The starting design is a 125-residue nanobody that sits across strands and helices of its target, a RelE/ParE family toxin from a type II toxin-antitoxin system of Bacillota.

Starting design: EVQLVESGGRLVRTGGSLRLSCAASGYTPSTAEAGWFRQAPGKEREVVAAIALFDGSTWYADSVKGRFTISRDNAKNTVYLQMNSLKPEDTAVYYCARGRFFTLDPMEESDVDYWGQGTQVTVSS

Target: MKVLVDQSVFLFLKENKISISKEIKEIISSLKNFPKMYPRIANDDSIRHFFIKNIEFGYMIDEDKIIIADCKFTKSNKTLKIKRYLNKLTNR

Computed backbone of the complex, before any changes:
């Protein structure tokens, strides 16, 4: 299954000077074979998440694709913004 | 909206070198991946090289490995293709491409969100 990482994830990492490109690539490789290996976010059936260091990443499975759509610091009050990418997925 | 403009395509002799440039203008959101595709007459467009903009990792088609180098200048929002040891088989229209998503797979046309207009490269015997 193809795994796509949204550019906003990398913008977040760049702005915060975080270097985890090896860790992200390892998780991408695992998700290609095991799309459901990480748990759902408790308040949303369509969205799953994983963690690298102090960063939470949100992803979704849409038909034949996995989209890692957003990330945040685990202690942040922000909500992962994943639903907007569900609406844009068919436009690719 | 992003506009991609290629430059540098021209006629060169076999064994020559050429550098293509692709500048992004207009609104330029962070993109995750950039690449170069080429289309020879009567053939399907094919990916030649790609670069992950976040860490600079590169990928090359086997037909160009060791001869072509993709690079970037983030300050100028520009991606380059250095082409060395050119062969007549490299004759094609070269297109720059950018995508909002990164993938570990080789860049495909379905990954491209923004295309340039193309620049002609002709390699003579």
């Amino acid at each position: 299954m193809k795994v796509l990482v949204d550019q906003s994830v990398f913008l977040f990492l760049k702005e915060n000077k975080i270097s985890i490109s090896k860790e992200i690539k390892e998780i991408i490789s695992s998700l290609k074979n095991f799309p459901k290996m990480y748990p759902r976010i408790a308040n949303d059936d369509s969205i799953r998440h994983f963690f690298i260091k102090n960063i939470e990443f949100g992803y979704m499975i849409d038909e034949d694709k996995i989209i890692i759509a957003d990330c945040k610091f685990t202690k942040s009050n922000k909500t992962l913004k994943i639903k907007r990418y569900l609406n844009k997925l068919t436009n690719r | 909206e992003v506009q991609l403009v290629e430059s540098g395509g021209r006629l060169v002799r076999t064994g020559g070198s050429l550098r293509l440039s692709c500048a992004a203008s207009g609104y330029t959101p962070s993109t995750a991946e950039a690449g170069w595709f080429r289309q020879a007459p009567g053939k399907e467009r094919e990916v030649v090289a790609a670069i992950a903009l976040f860490d600079g990792s590169t990928w090359y088609a086997d037909s160009v490995k060791g001869r072509f180098t993709i690079s970037r200048d983030n300050a100028k929002n520009t991606v380059y293709l250095q082409m060395n040891s050119l062969k007549p088989e490299d004759t094609a229209v070269y297109y720059c491409a950018r995508g909002r998503f990164f993938t570990l797979d080789p860049m495909e046309e379905s990954d491209v969100d923004y295309w340039g207009q193309g620049t002609q490269v002709t390699v003579s015997s």

The binder's CDR3 runs along the target's first strand and reaches the helices, while CDR1 meets target Gln7, Phe10 and Leu11, and CDR2 meets target Phe10, Ser21 and Lys25. Numbering is sequential along each chain, with no antibody scheme. All structures and binding outcomes here are in silico predictions, not measurements. Each round modifies the parent, the best design so far.

Round 1 changes binder Asp55, which touches target Ser21 and forms a salt bridge with Lys25, to Asn. Per the model, binding moves sharply downward relative to the parent. The variant cannot be placed reliably. Asn keeps the shape but drops the charge, so the attraction to target Lys25 probably matters.

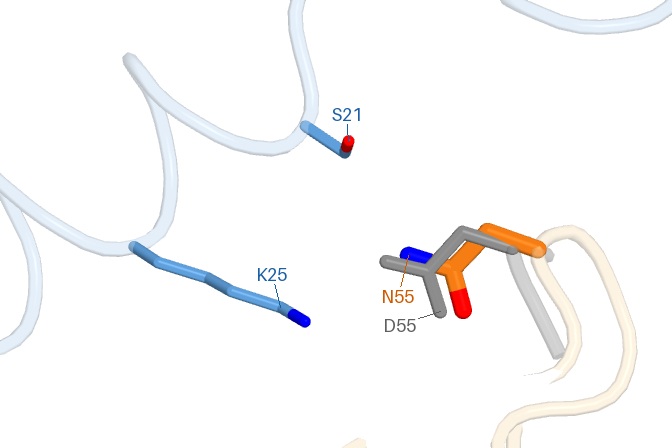
Asp55 to Asn laid onto the parent's pose, with the old side chain gray, the new one orange, and target Ser21 and Lys25 blue. The close-ups each come from a single predicted structure, whose polar contacts are dashed; only those that persist from model to model count as bonds in the text.

Round 2 changes binder Phe54 to Tyr, Phe102 to Glu and Leu104 to Gln. Phe54 touches target Phe10 and Ser21, Phe102 touches target Val5, Phe10 and Ile28, and Leu104 touches target Lys25 and Ile28. Predicted binding is far down against the parent, and no dependable pose emerges. Polar groups likely suit this greasy patch poorly, though no single substitution can be blamed.

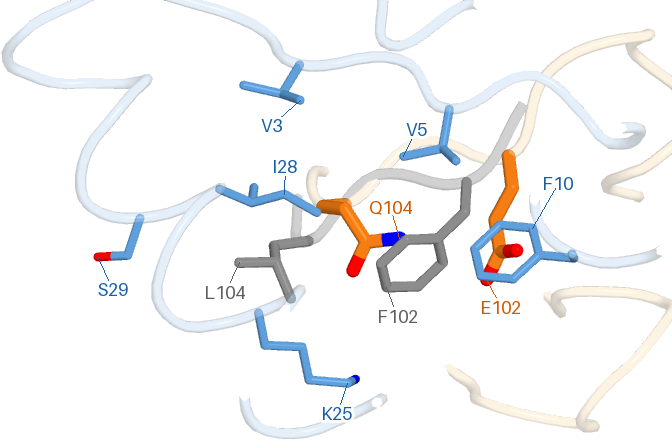
Phe102 to Glu and Leu104 to Gln, with target Val5, Phe10, Lys25 and Ile28.

Round 3 changes binder Ser57, hydrogen-bonded to target Lys25, to Arg, and binder Ser110, which has no lasting contact, to Asp. The pair is predicted to weaken binding greatly, leaving the placement uncertain. Arg57 may repel that lysine, but its effect is not isolated.

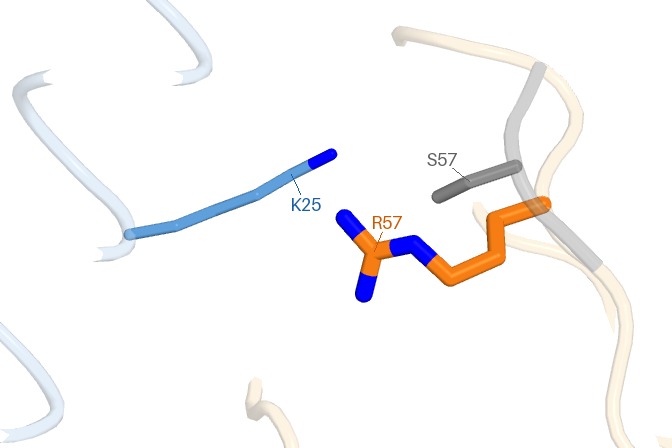
Ser57 to Arg, with target Lys25.

Round 4 changes binder Thr103 and Asp113 both to Glu. Thr103 touches target Lys2 and hydrogen-bonds to the Val3 backbone, while Asp113 pairs with target Arg92. Modelled binding moves downward. Glu103 forms a salt bridge with target Lys2 and touches Leu4, and binder Arg100 gains a bridge to target Asp6. The bonds to target Val3 and Arg92 disappear, which may outweigh those gains.

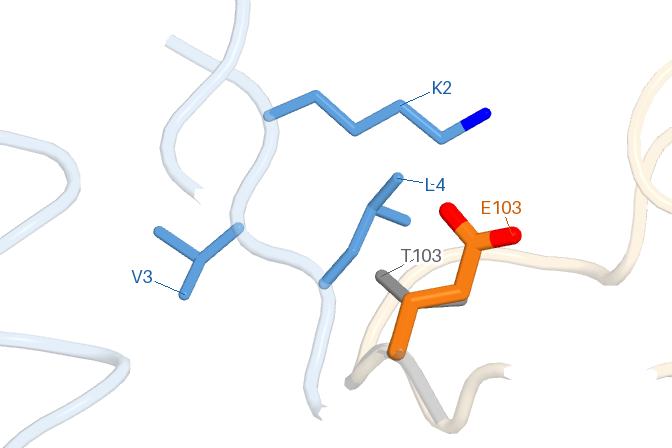
Thr103 to Glu, with target Lys2, Val3 and Leu4.

Round 5 changes binder Phe101, which lies along target Leu4, Val5 and Asp6, to Tyr. Computed binding is far up, and this variant becomes the parent. Tyr101 covers the same residues, while binder Ser30 gains contact with target Gln7 and binder Arg100 bridges to target Asp6. The hydroxyl has no evident partner, so the benefit may come from a subtle reseating of the loops.

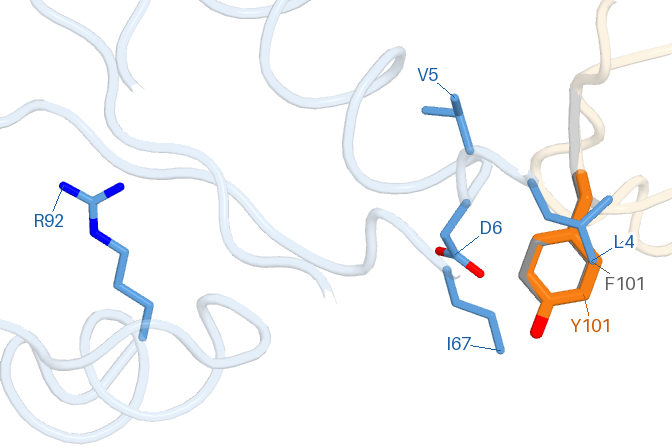
Phe101 to Tyr, with target Leu4, Val5 and Asp6.

Round 6 changes binder Arg100 and Tyr101 both to Val. Arg100 pairs with target Asp6 and shares a backbone hydrogen bond with Gln7, and Tyr101 covers target Leu4 through Asp6. The substitutions are predicted to weaken binding severely, with no trustworthy pose. Short, branched valines probably replace neither the charge nor the broad ring.

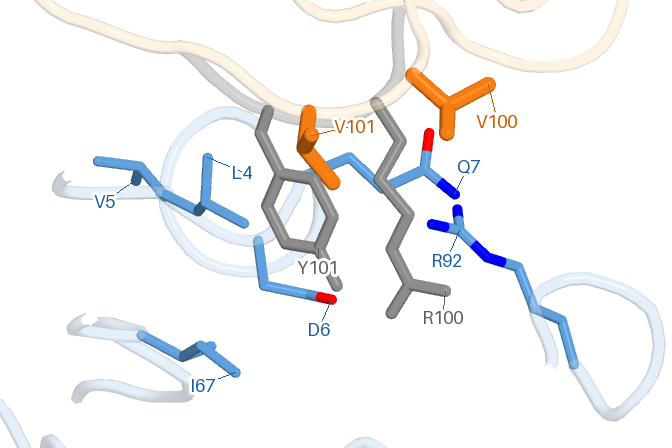
Arg100 to Val and Tyr101 to Val, with target Leu4, Val5, Asp6 and Gln7.

Round 7 changes binder Tyr101, on target Leu4 through Asp6, to Phe, and binder Phe102, against target Val5, Phe10 and Ile28, to Leu. Per the model, binding falls steeply, and the geometry is unresolved. Undoing the previous gain and shrinking residue 102 could each contribute.

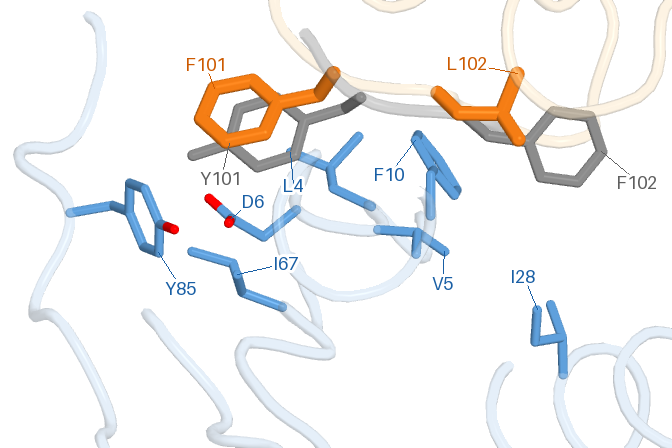
Tyr101 to Phe and Phe102 to Leu, with target Leu4, Val5, Phe10 and Ile28.

Round 8 changes binder Glu33 to Gln, Ser57 to Tyr and Tyr101 to Phe. Glu33 has no consistent partner, Ser57 hydrogen-bonds to target Lys25, and Tyr101 covers target Leu4 through Asp6. Predicted binding is up, and all three substitutions carry forward. Gln33 still lacks a partner, Tyr57 rests against target Lys25, and Phe101 adds target Tyr85 to the strand contacts. Since Tyr earlier outranked Phe at 101, the gain plausibly comes from the other changes, perhaps the ring lying on the lysine's hydrocarbon stem, but they are not tested separately.

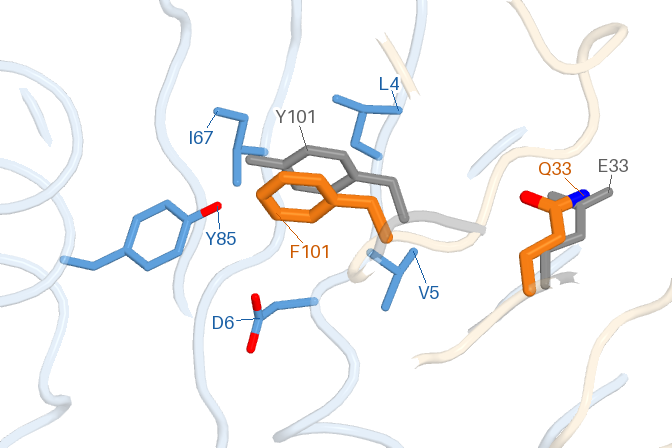
Tyr101 to Phe and Glu33 to Gln, with target Leu4, Val5, Asp6 and Tyr85.

Round 9 changes binder Phe54, on target Phe10, to Gln, and binder Phe101, on target Leu4 through Asp6 and Tyr85, to Trp. The pair is predicted to weaken binding greatly. Both positions keep their partners, and binder Arg100 adds packing against target Gln7, so the contacts do not explain the drop. Losing an aromatic pairing at 54 or adding bulk at 101 might.

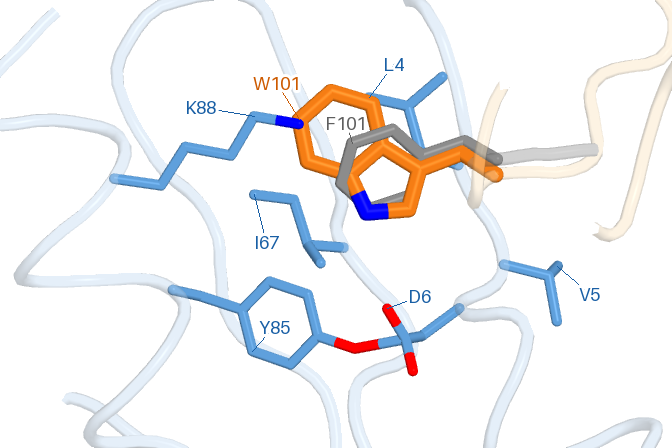
Phe101 to Trp, with target Leu4, Val5, Asp6 and Tyr85.

Round 10 changes binder Phe102 to Leu alone. Its ring sits among target Val5, Phe10 and Ile28, and its backbone hydrogen-bonds to that of Val5. Modelled binding moves far downward, with no reliable placement. Leu is also hydrophobic, so the site apparently needs the ring's size or flat shape.

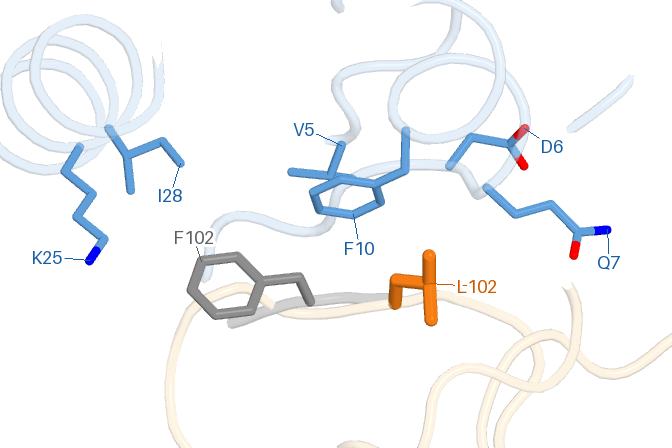
Phe102 to Leu, with target Val5, Phe10 and Ile28.

Round 11 changes binder Phe101, on target Leu4 through Asp6 and Tyr85, to Arg. Computed binding is about flat, and the parent stays. Arg101 keeps only target Leu4 and Val5, binder Thr103 picks up target Leu4, and binder Arg100 loses its bridge to target Asp6. Arginine's long stem may stand in for much of the ring.

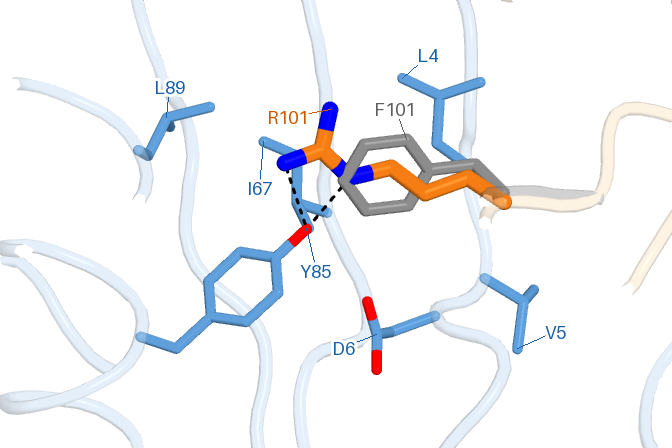
Phe101 to Arg, with target Leu4, Val5, Asp6 and Tyr85.

Round 12 changes binder Asp55, paired with target Lys25, to Tyr, and binder Arg100 to His. Arg100 engages target Asp6, Gln7 and Tyr85, close to the like-charged Lys88. The substitutions are predicted to weaken binding sharply, and the pose is uncertain. Removing two salt bridges together is a plausible cause.

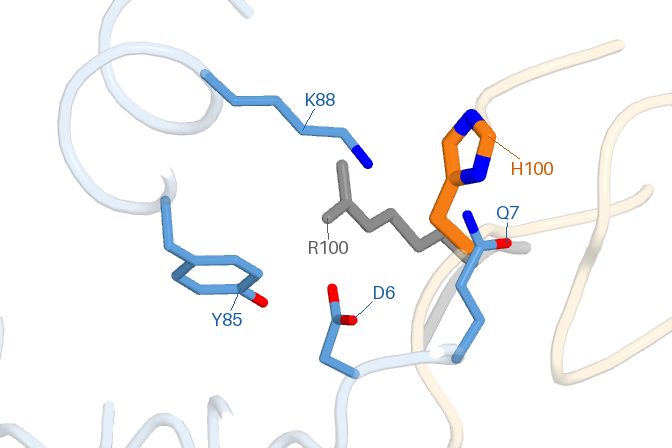
Arg100 to His, with target Asp6, Gln7, Tyr85 and Lys88.

Round 13 changes binder Ala32, against target Gln7 and Phe10, to Ser, and binder Phe102, among target Val5, Phe10 and Ile28, to Lys. Per the model, binding drops far below the parent's, without a settled pose. A charge in the hydrophobic site is the likelier cause, although Ser32 may contribute.

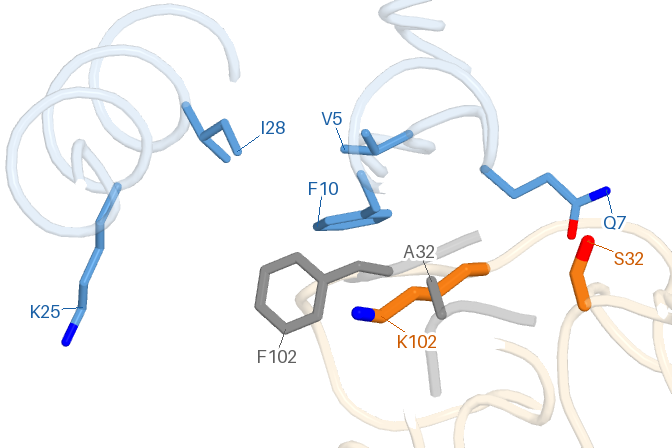
Phe102 to Lys and Ala32 to Ser, with target Val5, Gln7, Phe10 and Ile28.

Round 14 changes binder Ala32 to Gly, Arg100 to Tyr and Asp105 to Ser. Ala32 touches target Gln7 and Phe10, Arg100 engages target Asp6, Gln7 and Tyr85, and Asp105 pairs with target Lys32. Expected binding is far down, and the new contacts cannot be assigned. The loss of two charge pairs and a packing methyl group may add up.

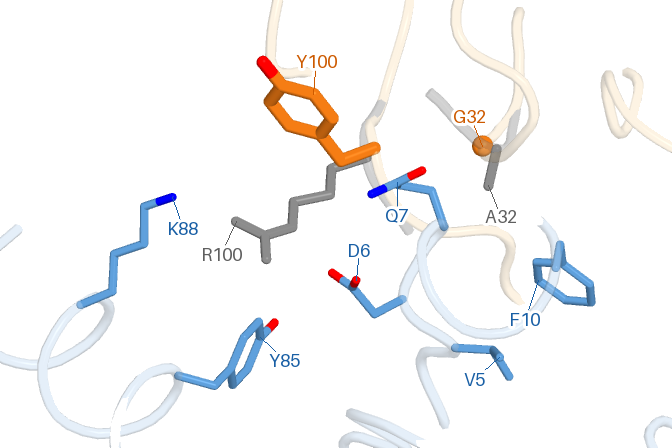
Arg100 to Tyr and Ala32 to Gly laid onto the parent's pose, with target Asp6, Gln7, Phe10 and Tyr85.

Round 15 changes binder Ala32, against target Gln7 and Phe10, to Pro, and binder Glu108, paired with target Lys2, to Asp. The substitutions are predicted to strengthen binding, and both carry forward. Each keeps its partners. Binder Phe54, Arg100 and Phe102 gain packing against target Ser21, Gln7 and Lys25 respectively, while binder Ser30 leaves target Gln7. Proline may stiffen CDR1, or the shorter acid may draw CDR3 closer, but neither is isolated.

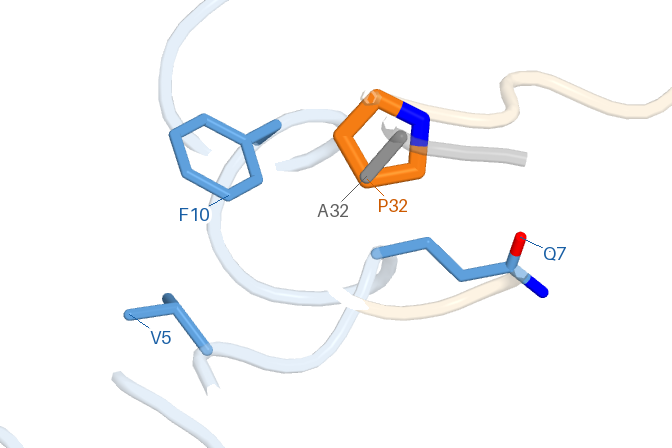
Ala32 to Pro, with target Val5, Gln7 and Phe10.

Round 16 changes binder Leu104 to Met, Asp108 to Tyr and Asp111 to Val. Leu104 touches target Lys25 and Ile28, both acids pair with target Lys2, and Asp111 also pairs with target Lys65. Modelled binding moves steeply downward, with no credible placement. Taking the acids away from these lysines is a likely reason, though Met104 may share the cost.

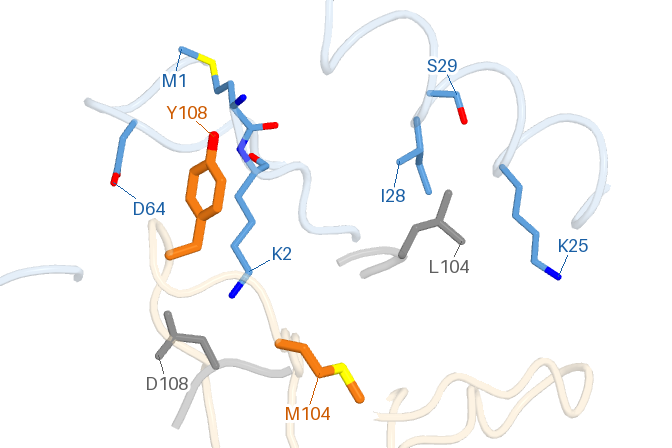
Asp108 to Tyr and Leu104 to Met laid onto the parent's pose, with target Lys2, Lys25 and Ile28.

The best design overall comes from round 15 and differs from the start by Pro32, Gln33, Tyr57 and Asp108. Its interface is modelled with confidence, and its predicted binding is far stronger than the starting design's.

Final design: EVQLVESGGRLVRTGGSLRLSCAASGYTPSTPQAGWFRQAPGKEREVVAAIALFDGYTWYADSVKGRFTISRDNAKNTVYLQMNSLKPEDTAVYYCARGRFFTLDPMDESDVDYWGQGTQVTVSS

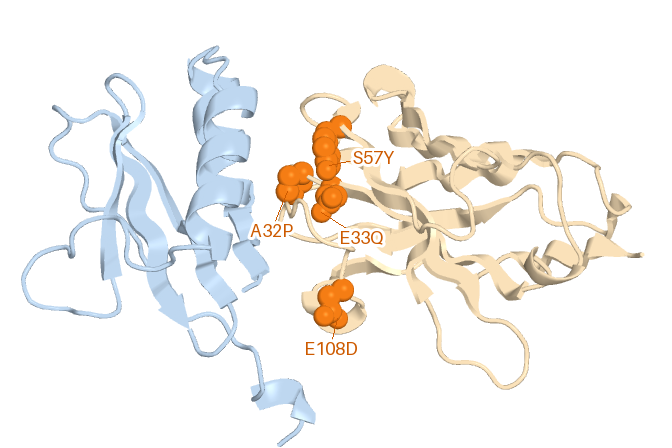
The final complex, with the target pale blue, the binder pale orange and the side chains that differ from the start as orange spheres.

The predictions favor a binder whose CDR3 hydrogen-bonds to the target backbone at Val3, Val5 and Gln7 and sets Phe102 among target Val5, Phe10 and Ile28, with hydrophobic binder Phe54 and Leu104 alongside. Binder position 101 is more tolerant: Tyr beats Phe in their one direct comparison, and Arg roughly matches Phe. Pro32 and Tyr57 are favored only as parts of combined changes.

Around this core, the predictions favor complementary charges: binder Asp55 for target Lys25 most clearly and, on evidence from combined changes, binder Arg100 near target Asp6 and binder acids at 105, 108 and 111 facing target Lys32, Lys2 and Lys65. They argue against neutralizing those charges, against a smaller or charged residue at binder position 102 and, less certainly, against Arg at 57 or Val or Trp at 101.